# Designing a minibinder for Flavobacterium RraB

The target is RraB, a regulator of RNase E activity, from Flavobacterium.

Target sequence (possibly a single domain): MGLFDFLKPKSNNGQFVSEPAFNSNREKQMQMTPQTIEQLRNLNVTADRELKLEYFFYTNNADKAKQLATEIEKLDYTVQHGVSAGDKNLFVVTGRTTKMKMSDEVVKQWTKQMCELGYKFDCEFDGWGTETDQE

Starting design: MRVRIYQSADMPFVLIIYEDEDGVRGFAPDNGRARELIKERRDAGELAFRLEDADLIVILVYDADGRVIEILARDDDDQ

Backbone model:
């Protein structure tokens, strides 16, 4: 018998992203970005190419996900949120950005900004992706 | 052929997925953990995933018949 057996998803209001975890994630995301850009260059995506990025955030509470989604809409990004299919105890916020240049500096600054935006709402920026054949 | 590329804090590598209308044709890196995560993402939709550490060593490119048509190796073996 589990500690709790609820028919509805359990809400968790405890802190999800500590400051050390935020700092570590931001550093890791920034360090990975040059490698991701290098692979984009190998796939013929030049620095002046403009693409939409697919982004992913996670958190432990539906209200936090909804609050972040509301802020993301102000950026004119598409956004959806809900229970993570990969982990039923997590909530995901995901969608697509507006087009941005695939230069190292633009993507690095965007990545840093996403980490910071997520942290403001106790959501972890997990990462991003893109399709190289966008129009 | 659709090519998708992903970066995640939970991965020690950049994940590249080659896909057409019939499904995933190939991916890099091709290891057991990457295969599990690609299946997991396909089954769960477009959600980001978490991974164990793994080395990036090979990129495979597939044609529509599922044949490997290109092998891209990591350059540090050439140094």
């Amino acid at each position: 018998m589990g500690l709790f057996d609820f028919l509805k998803p359990k809400s968790n209001n405890g802190q999800f992203v500590s400051e050390p975890a935020f700092n570590s994630n931001r550093e890791k995301q920034m360090q990975m970005t040059p490698q991701t850009i290098e692979q984009l260059r190998n796939l013929n995506v030049t620095a002046d190419r403009e693409l939409k990025l697919e982004y992913f955030f996670y958190t432990n509470n539906a209200d936090k996900a909804k609050q972040l989604a509301t802020e993301i809409e102000k950026l004119d990004y598409t956004v959806q949120h809900g229970v993570s299919a990969g982990d039923k105890n997590l909530f995901v916020v995901t969608g697509r950005t507006t087009k941005m240049k695939m230069s190292d500096e633009v993507v690095k600054q965007w990545t840093k900004q996403m980490c910071e935006l997520g942290y403001k709402f106790d959501c972890e920026f997990d990462g991003w992706g893109t399709e190289t054949d966008q129009e | 052929m659709r090519v998708r590329i992903y970066q995640s804090a939970d991965m020690p590598f950049v994940l590249i997925i080659y896909e057409d209308e019939d499904g995933v044709r190939g991916f890099a890196p091709d290891n057991g953990r990457a295969r599990e995560l690609i299946k997991e993402r396909r089954d769960a939709g477009e959600l980001a995933f978490r991974l164990e550490d793994a080395d990036l060593i090979v990129i495979l490119v597939y044609d529509a018949d599922g044949r490997v048509i290109e092998i891209l190796a990591r350059d540090d073996d050439d140094q």

Every structure and outcome here is a computational prediction, and none has been tested in the laboratory.

## The binder's first strand and the loop after it

What happens when the starting design takes the mutations V3L/S8G/L47I?

Result: The variant scores below the starting design and is set aside. Originally, binder Val3 rests against the target's Leu43, Ser8 hydrogen-bonds to the target's Asp126, and Leu47 grazes the target's Phe56. Glycine lacks serine's hydroxyl and may loosen the strand, but the model cannot place this variant reliably, and no single mutation can be blamed.

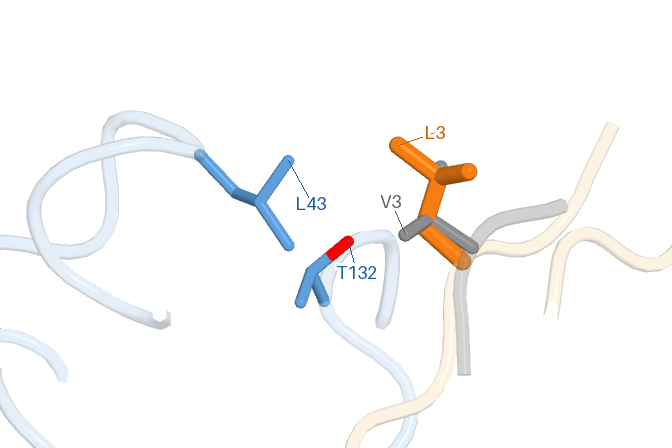
V3L beside the target's Leu43 and Thr132, with the old side chain in gray, the new one in orange and target residues in blue. Only one of the repeated predictions is pictured each time, with dashes for its possible hydrogen bonds; the text counts only contacts that most of the models share.

How does R4N/E40S fare?

Result: It is a poorer predicted binder than the starting design, with an uncertain placement, and is dropped. Binder Arg4 lies along the target's Glu131, while binder Glu40 makes no lasting contact. Shorter, uncharged asparagine may suit that acidic neighbor less well, though neither mutation is tested alone.

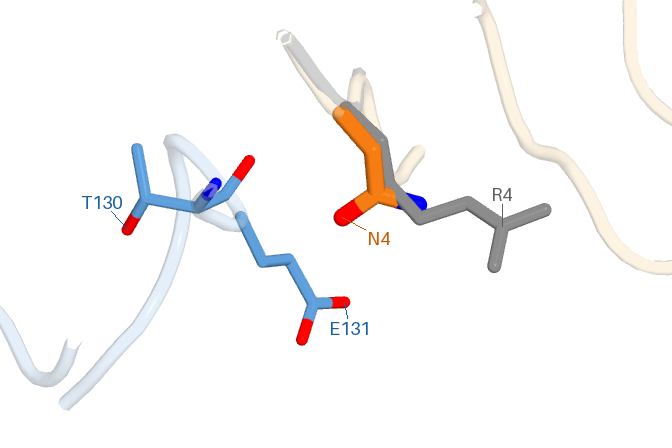
R4N with the target's Thr130 and Glu131.

What does M11F do in the loop after the first strand?

Result: It is predicted to be beneficial and gives the best design so far. Binder Met11 brushes the target's Lys28 and Met32, and Phe11 brushes only Met32. The binder shifts, and its Ile16 leaves the target's Leu43. These contacts do not explain the gain.

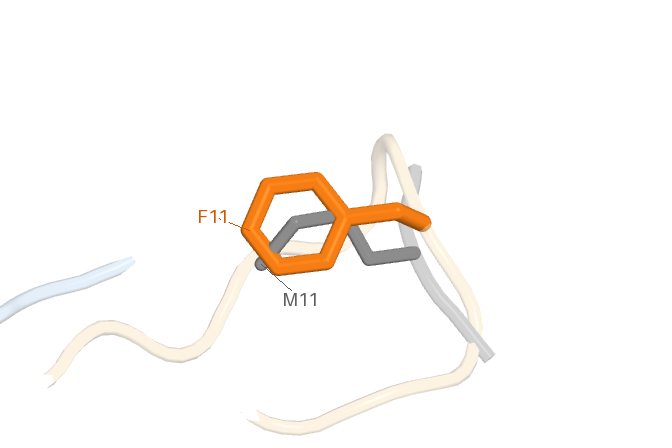
M11F, with no target residue near enough to be drawn.

With Phe11 in place, what is the effect of R2A?

Result: The mutation is predicted to destabilize the complex greatly and is discarded. Binder Arg2 lies against the target's Glu131 and forms a salt bridge with it. Alanine has neither the reach nor the charge, which probably explains why no dependable binding mode emerges.

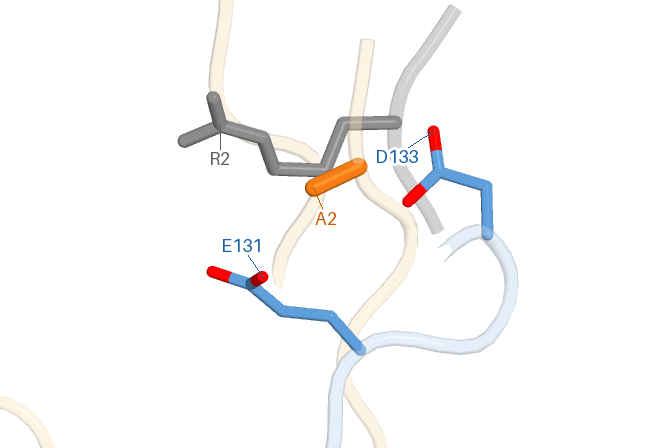
R2A with the target's Glu131 and Asp133.

What about Q7N, which shortens a side chain by one carbon?

Result: The variant is far less likely to bind, by the model, and is not kept. Binder Gln7 nestles against the target's Met32, Thr36 and Trp128 and hydrogen-bonds to Gln29, Thr33, Thr36 and Trp128. Asparagine leaves the complex poorly defined, suggesting that the amide needs glutamine's length to reach its partners.

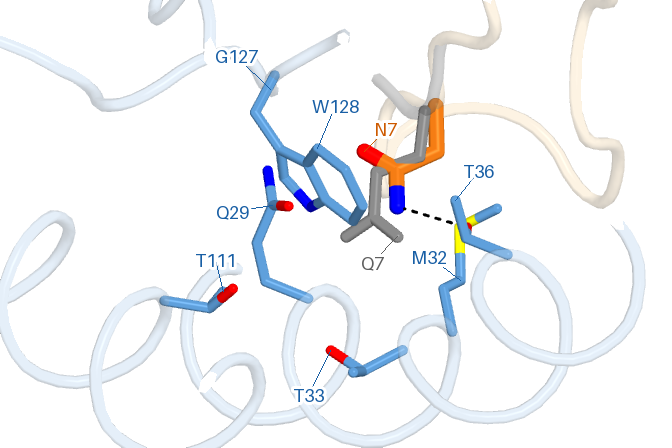
Q7N among the target's Gln29, Met32, Thr33, Thr36 and Trp128.

What follows from exchanging one ring for another with Y6H?

Result: It scores far below the best design so far and is rejected, without a reliable placement. Binder Tyr6 hydrogen-bonds to the target's Glu54 and lies over Phe56 and Gly129. The smaller histidine probably cannot cover that surface and reach the glutamate at once.

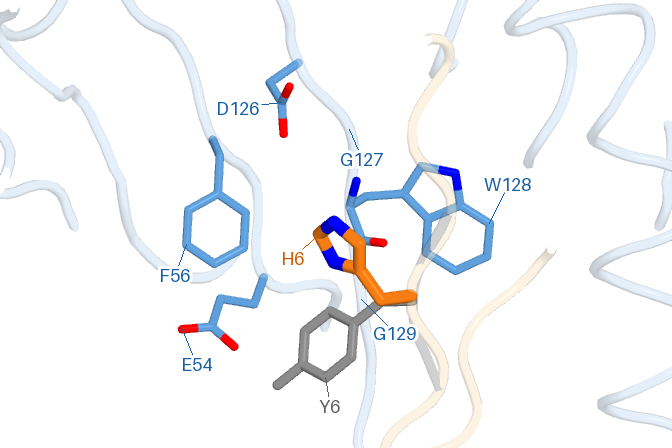
Y6H with the target's Glu54, Phe56 and Gly129.

Back in the loop, how does F11G compare?

Result: It is predicted to be strongly deleterious, so Phe11 stays. The model no longer settles on a complex, which the light touch of binder Phe11 on the target's Met32 hardly explains. Since methionine also supports a complex, a bulky residue may help shape a loop that glycine leaves too flexible.

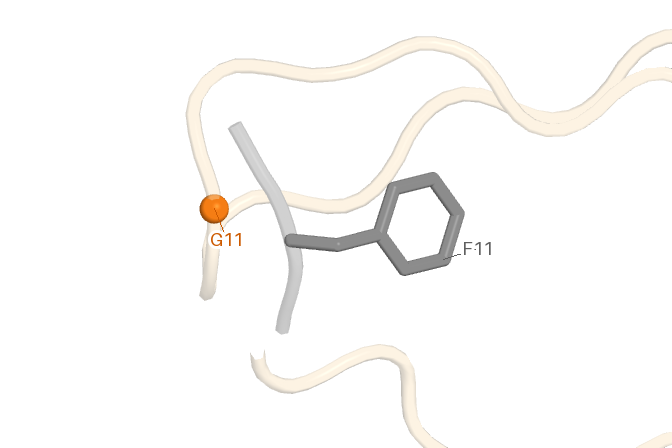
F11G, with no target residue within drawing range.

## The helix-facing side of the strand and outlying positions

What comes of I5V/D43T/D65S?

Result: This is a better predicted binder and becomes the best design so far. Binder Ile5 touches the target's Thr36, Gln39, Leu40 and Thr130; the smaller Val5 keeps only the Leu40 contact and the backbone hydrogen bond to Thr130. Binder Thr43 gains a hydrogen bond to the target's Asp126, which aspartate might have repelled, and binder Glu46 now engages the target's Tyr58 and Ser84. Position 65 stays out of contact. The credit belongs to the combination.

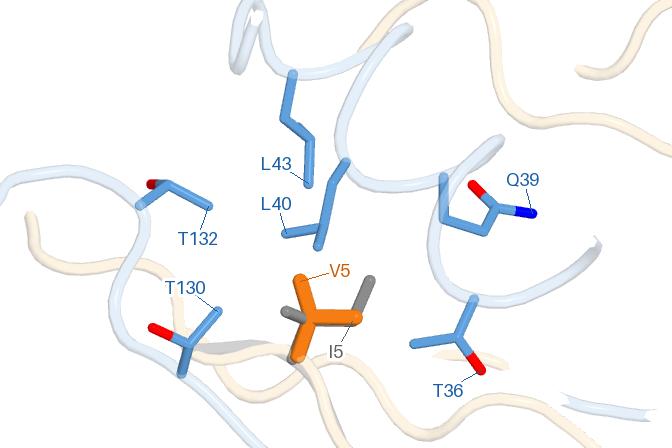
I5V with the target's Thr36, Gln39, Leu40 and Thr130.

How does the model judge the conservative pair R2K/V68L?

Result: The pair is predicted to be deleterious and is left behind. Binder Lys2 retains the charge but only skims the target's Glu131, without arginine's salt bridge. Leu68 loses valine's faint contacts with the target's Gln39 and Asn42, and binder Glu46 loses its hydrogen bond to the target's Tyr58. Together with R2A, this suggests that arginine's long, forked end matters, though V68L may contribute.

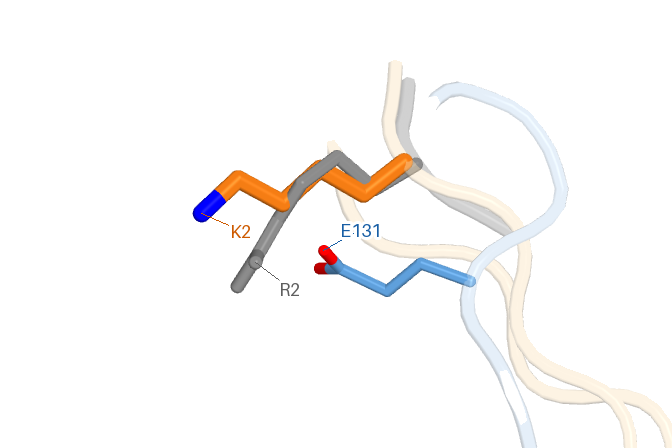
R2K beside the target's Glu131.

What happens with the hydrophobic substitution Q7L?

Result: It is a far poorer predicted binder and is discarded. Leucine could in principle lie against the target's Met32 and Trp128, but it cannot make the side-chain hydrogen bonds of binder Gln7. The model finds no convincing arrangement, so similar bulk appears insufficient.

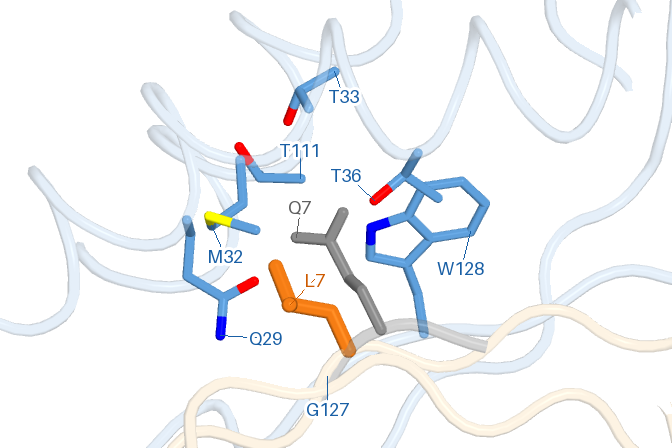
Q7L among the target's Gln29, Met32, Thr33, Thr36 and Trp128.

Where does V5S/I71W leave the design?

Result: It scores far below the best design so far and is dropped. Binder Ser5 keeps the backbone bond to the target's Thr130 but loses valine's contact with Leu40. Position 71 is out of contact before and after. New salt bridges, from binder Arg4 and Arg50 to the target's Glu131 and Glu54 respectively, do not rescue the variant. A polar group facing Leu40 is a plausible cost, although tryptophan could also disturb the binder's fold.

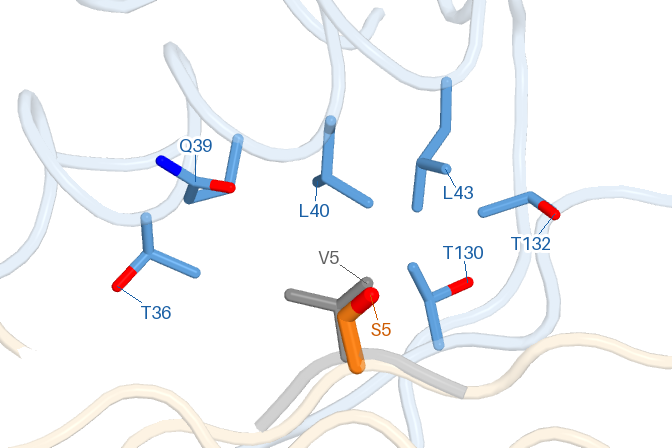
V5S with the target's Thr36, Leu40, Leu43 and Thr130.

What is the effect of S8Q/L47I/R67E?

Result: The combination is predicted to destabilize the complex and is not retained. Binder Gln8 still hydrogen-bonds to the target's Asp126, but neighboring Ala9 loses its backbone bond to that residue. Binder Ile47 gives up leucine's contact with the target's Phe56, and the charge reversal at 67 removes a salt bridge to the target's Glu38. Any of these losses could matter.

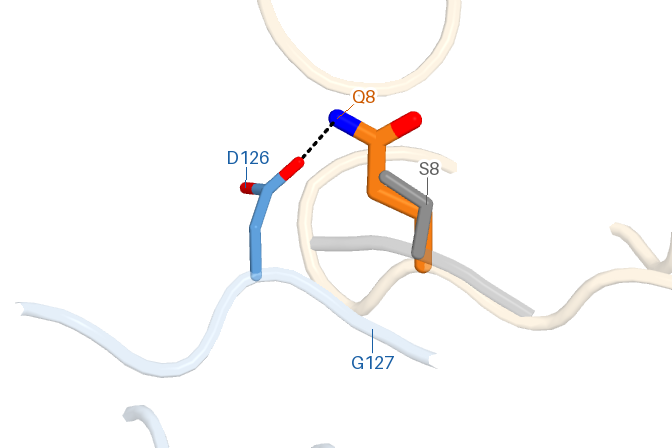
S8Q with the target's Asp126 and Gly127.

And V5R/Q7M/S8A, all within the first strand?

Result: By the model, this variant is much less likely to bind, and it is rejected. Arginine brings bulk and charge to where binder Val5 meets the target's Leu40, while methionine and alanine remove the hydrogen-bonding groups of Gln7 and Ser8. With no trustworthy placement, these possible causes cannot be separated.

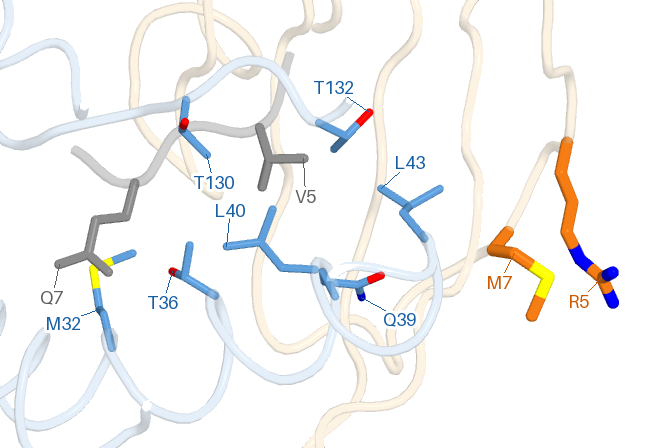
Q7M and V5R laid onto the earlier design's pose, with the target's Met32, Thr36, Leu40 and Thr130.

## The target's sheet and neighboring surfaces

What does T43K/E46Y/R67A do?

Result: It scores below the best design so far and is set aside. Binder Thr43 bonds to the target's Asp126, Arg67 pairs with the target's Glu38, and Glu46 hydrogen-bonds to the target's Tyr58, Ser84 and Ala85 backbone. None of the replacements holds a contact. The binder shifts and its Glu52 takes over the bonds to Tyr58 and Ser84, hinting that this patch suits a carboxylate.

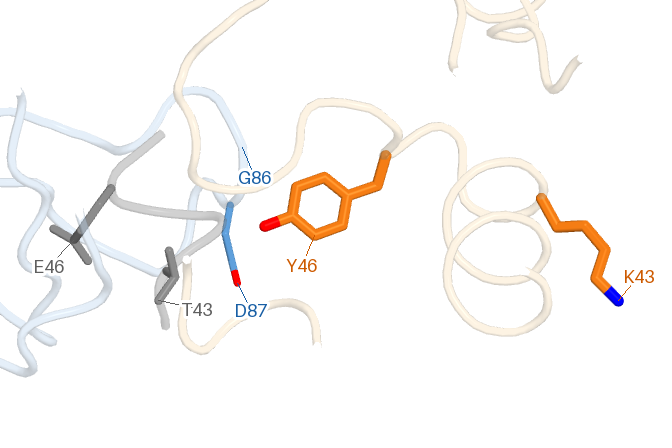
E46Y and T43K, with the old binder laid onto the new pose, near the target's Gly86 and Asp87.

How does V3I/R42A turn out?

Result: The variant is a poorer predicted binder and is not carried forward. Binder Ile3 preserves valine's contact with the target's Leu43 and the backbone pairing with Thr132. Ala42 loses arginine's salt bridges to the target's Glu124 and Asp126, and binder Glu46 loses its bonds to the target's Tyr58 and Ser84. Removing the arginine seems the likelier cause, but it is not isolated.

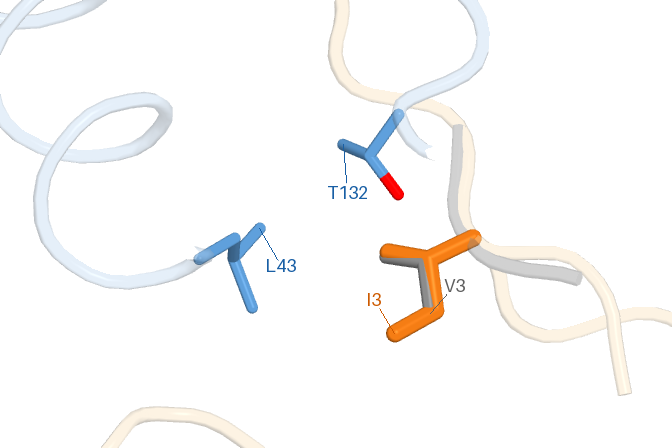
V3I with the target's Leu43 and Thr132.

What happens with Q7V, given valine's preference for strands?

Result: It is predicted to be highly deleterious, and Gln7 stays. Binder Val7 still touches the target's Met32, Thr36 and Trp128 and keeps the backbone bond to Trp128, but the side-chain hydrogen bonds vanish. Read alongside asparagine and leucine, this suggests that the site needs a polar group at the right distance.

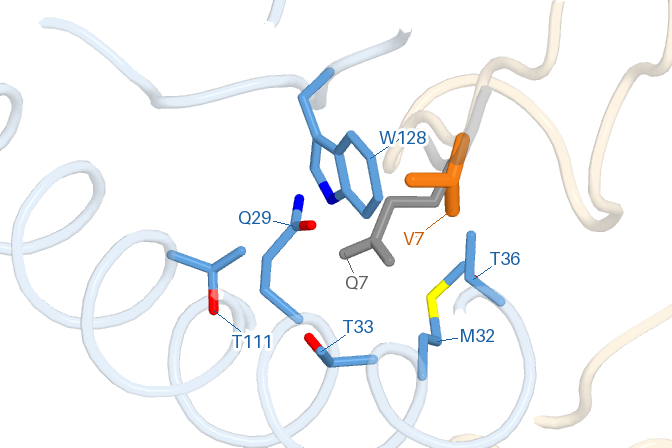
Q7V among the target's Gln29, Met32, Thr33, Thr36 and Trp128.

What does the charge reversal D10R bring?

Result: It is predicted to stabilize the complex and is adopted. Binder Asp10 sits near the like charge of the target's Asp126, whereas Arg10 forms a salt bridge with it and leans on Tyr58. Turning repulsion into attraction probably drives the gain. The binder also shifts: its Val61 and Ile69 reach the target's Ala85 and Thr94, while its Glu46 releases the target's Tyr58 and Ser84.

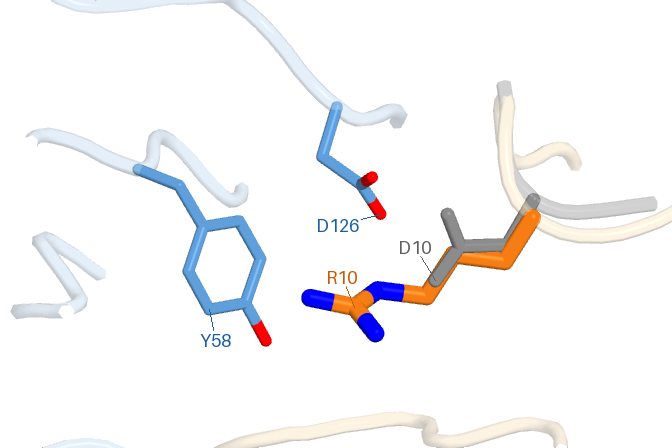
D10R with the target's Tyr58 and Asp126.

With Arg10 in place, how does R4A/Y6D/V61M fare?

Result: It is a much poorer predicted binder, with no dependable placement, and is discarded. The mutations remove binder Arg4's salt bridge to the target's Glu131, replace the Tyr6 ring with a negative charge near the target's Glu54, and enlarge Val61 beside the target's Ala85. Y6H makes the tyrosine's loss a strong suspect, though all three may contribute.

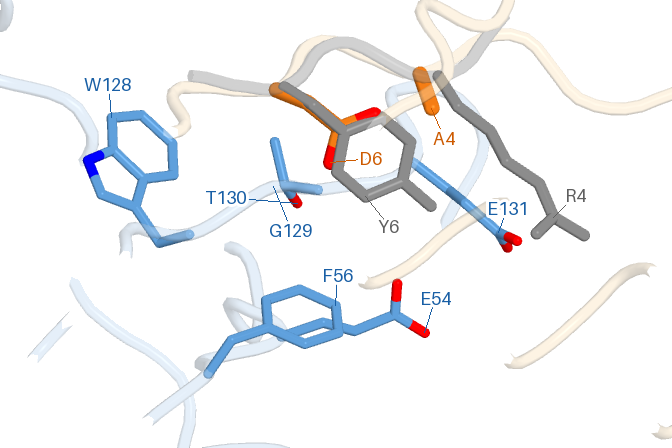
Y6D and R4A with the target's Glu54, Phe56, Gly129 and Glu131.

What is the outcome of G66D/L72Y?

Result: The variant is more likely to bind, by the model, and is kept. Binder position 66 remains out of contact, and Tyr72 lies against the target's Ala85 and Gly86, as leucine does. Elsewhere, binder Tyr18 reaches the target's Leu43, the Ile71 backbone bonds to the target's Tyr58, and Glu70 leaves the target's Val92. A flat ring may suit the small loop residues, but neither mutation can be credited alone.

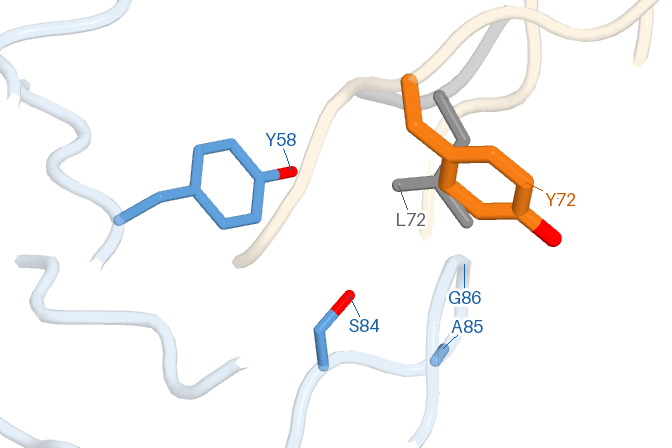
L72Y with the target's Tyr58, Ser84, Ala85 and Gly86.

## The whole interface

The best design overall carries I5V/D10R/M11F/D43T/D65S/G66D/L72Y. It scores far above the starting design, and its interface is predicted with confidence.

Final design: MRVRVYQSARFPFVLIIYEDEDGVRGFAPDNGRARELIKERRTAGELAFRLEDADLIVILVYDASDRVIEIYARDDDDQ

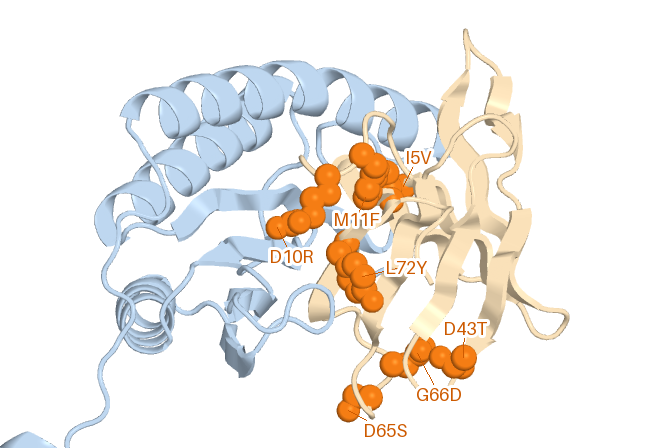
The final complex, with the target in pale blue, the binder in pale orange and side chains that differ from the start as orange spheres.

The predictions favor a binder strand that pairs, backbone to backbone, with the target's Asp126–Thr132 stretch. On the side facing the target's helix, they favor valines at binder positions 3 and 5, against Leu43 and Leu40, and above all Gln7, whose amide reaches Gln29, Thr33, Thr36 and Trp128. On the other side, they favor binder Tyr6 over the target's Phe56, bonded to Glu54.

The target's acidic residues appear to want positive or hydrogen-bonding partners: binder Arg2 and Arg4 beside Glu131, and Ser8 and Arg10 beside Asp126. The target's Tyr58 and Ser84 repeatedly attract a binder glutamate, Glu70 in the final design, while binder Tyr72 covers the adjoining Ala85 and Gly86.

The predictions argue against shortening binder Gln7 or making it nonpolar, trimming Arg2, shrinking Tyr6, placing glycine at position 11, or leaving a negative charge at position 10. Less certainly, since those mutations come in combinations, they also disfavor polar or charged side chains at position 5.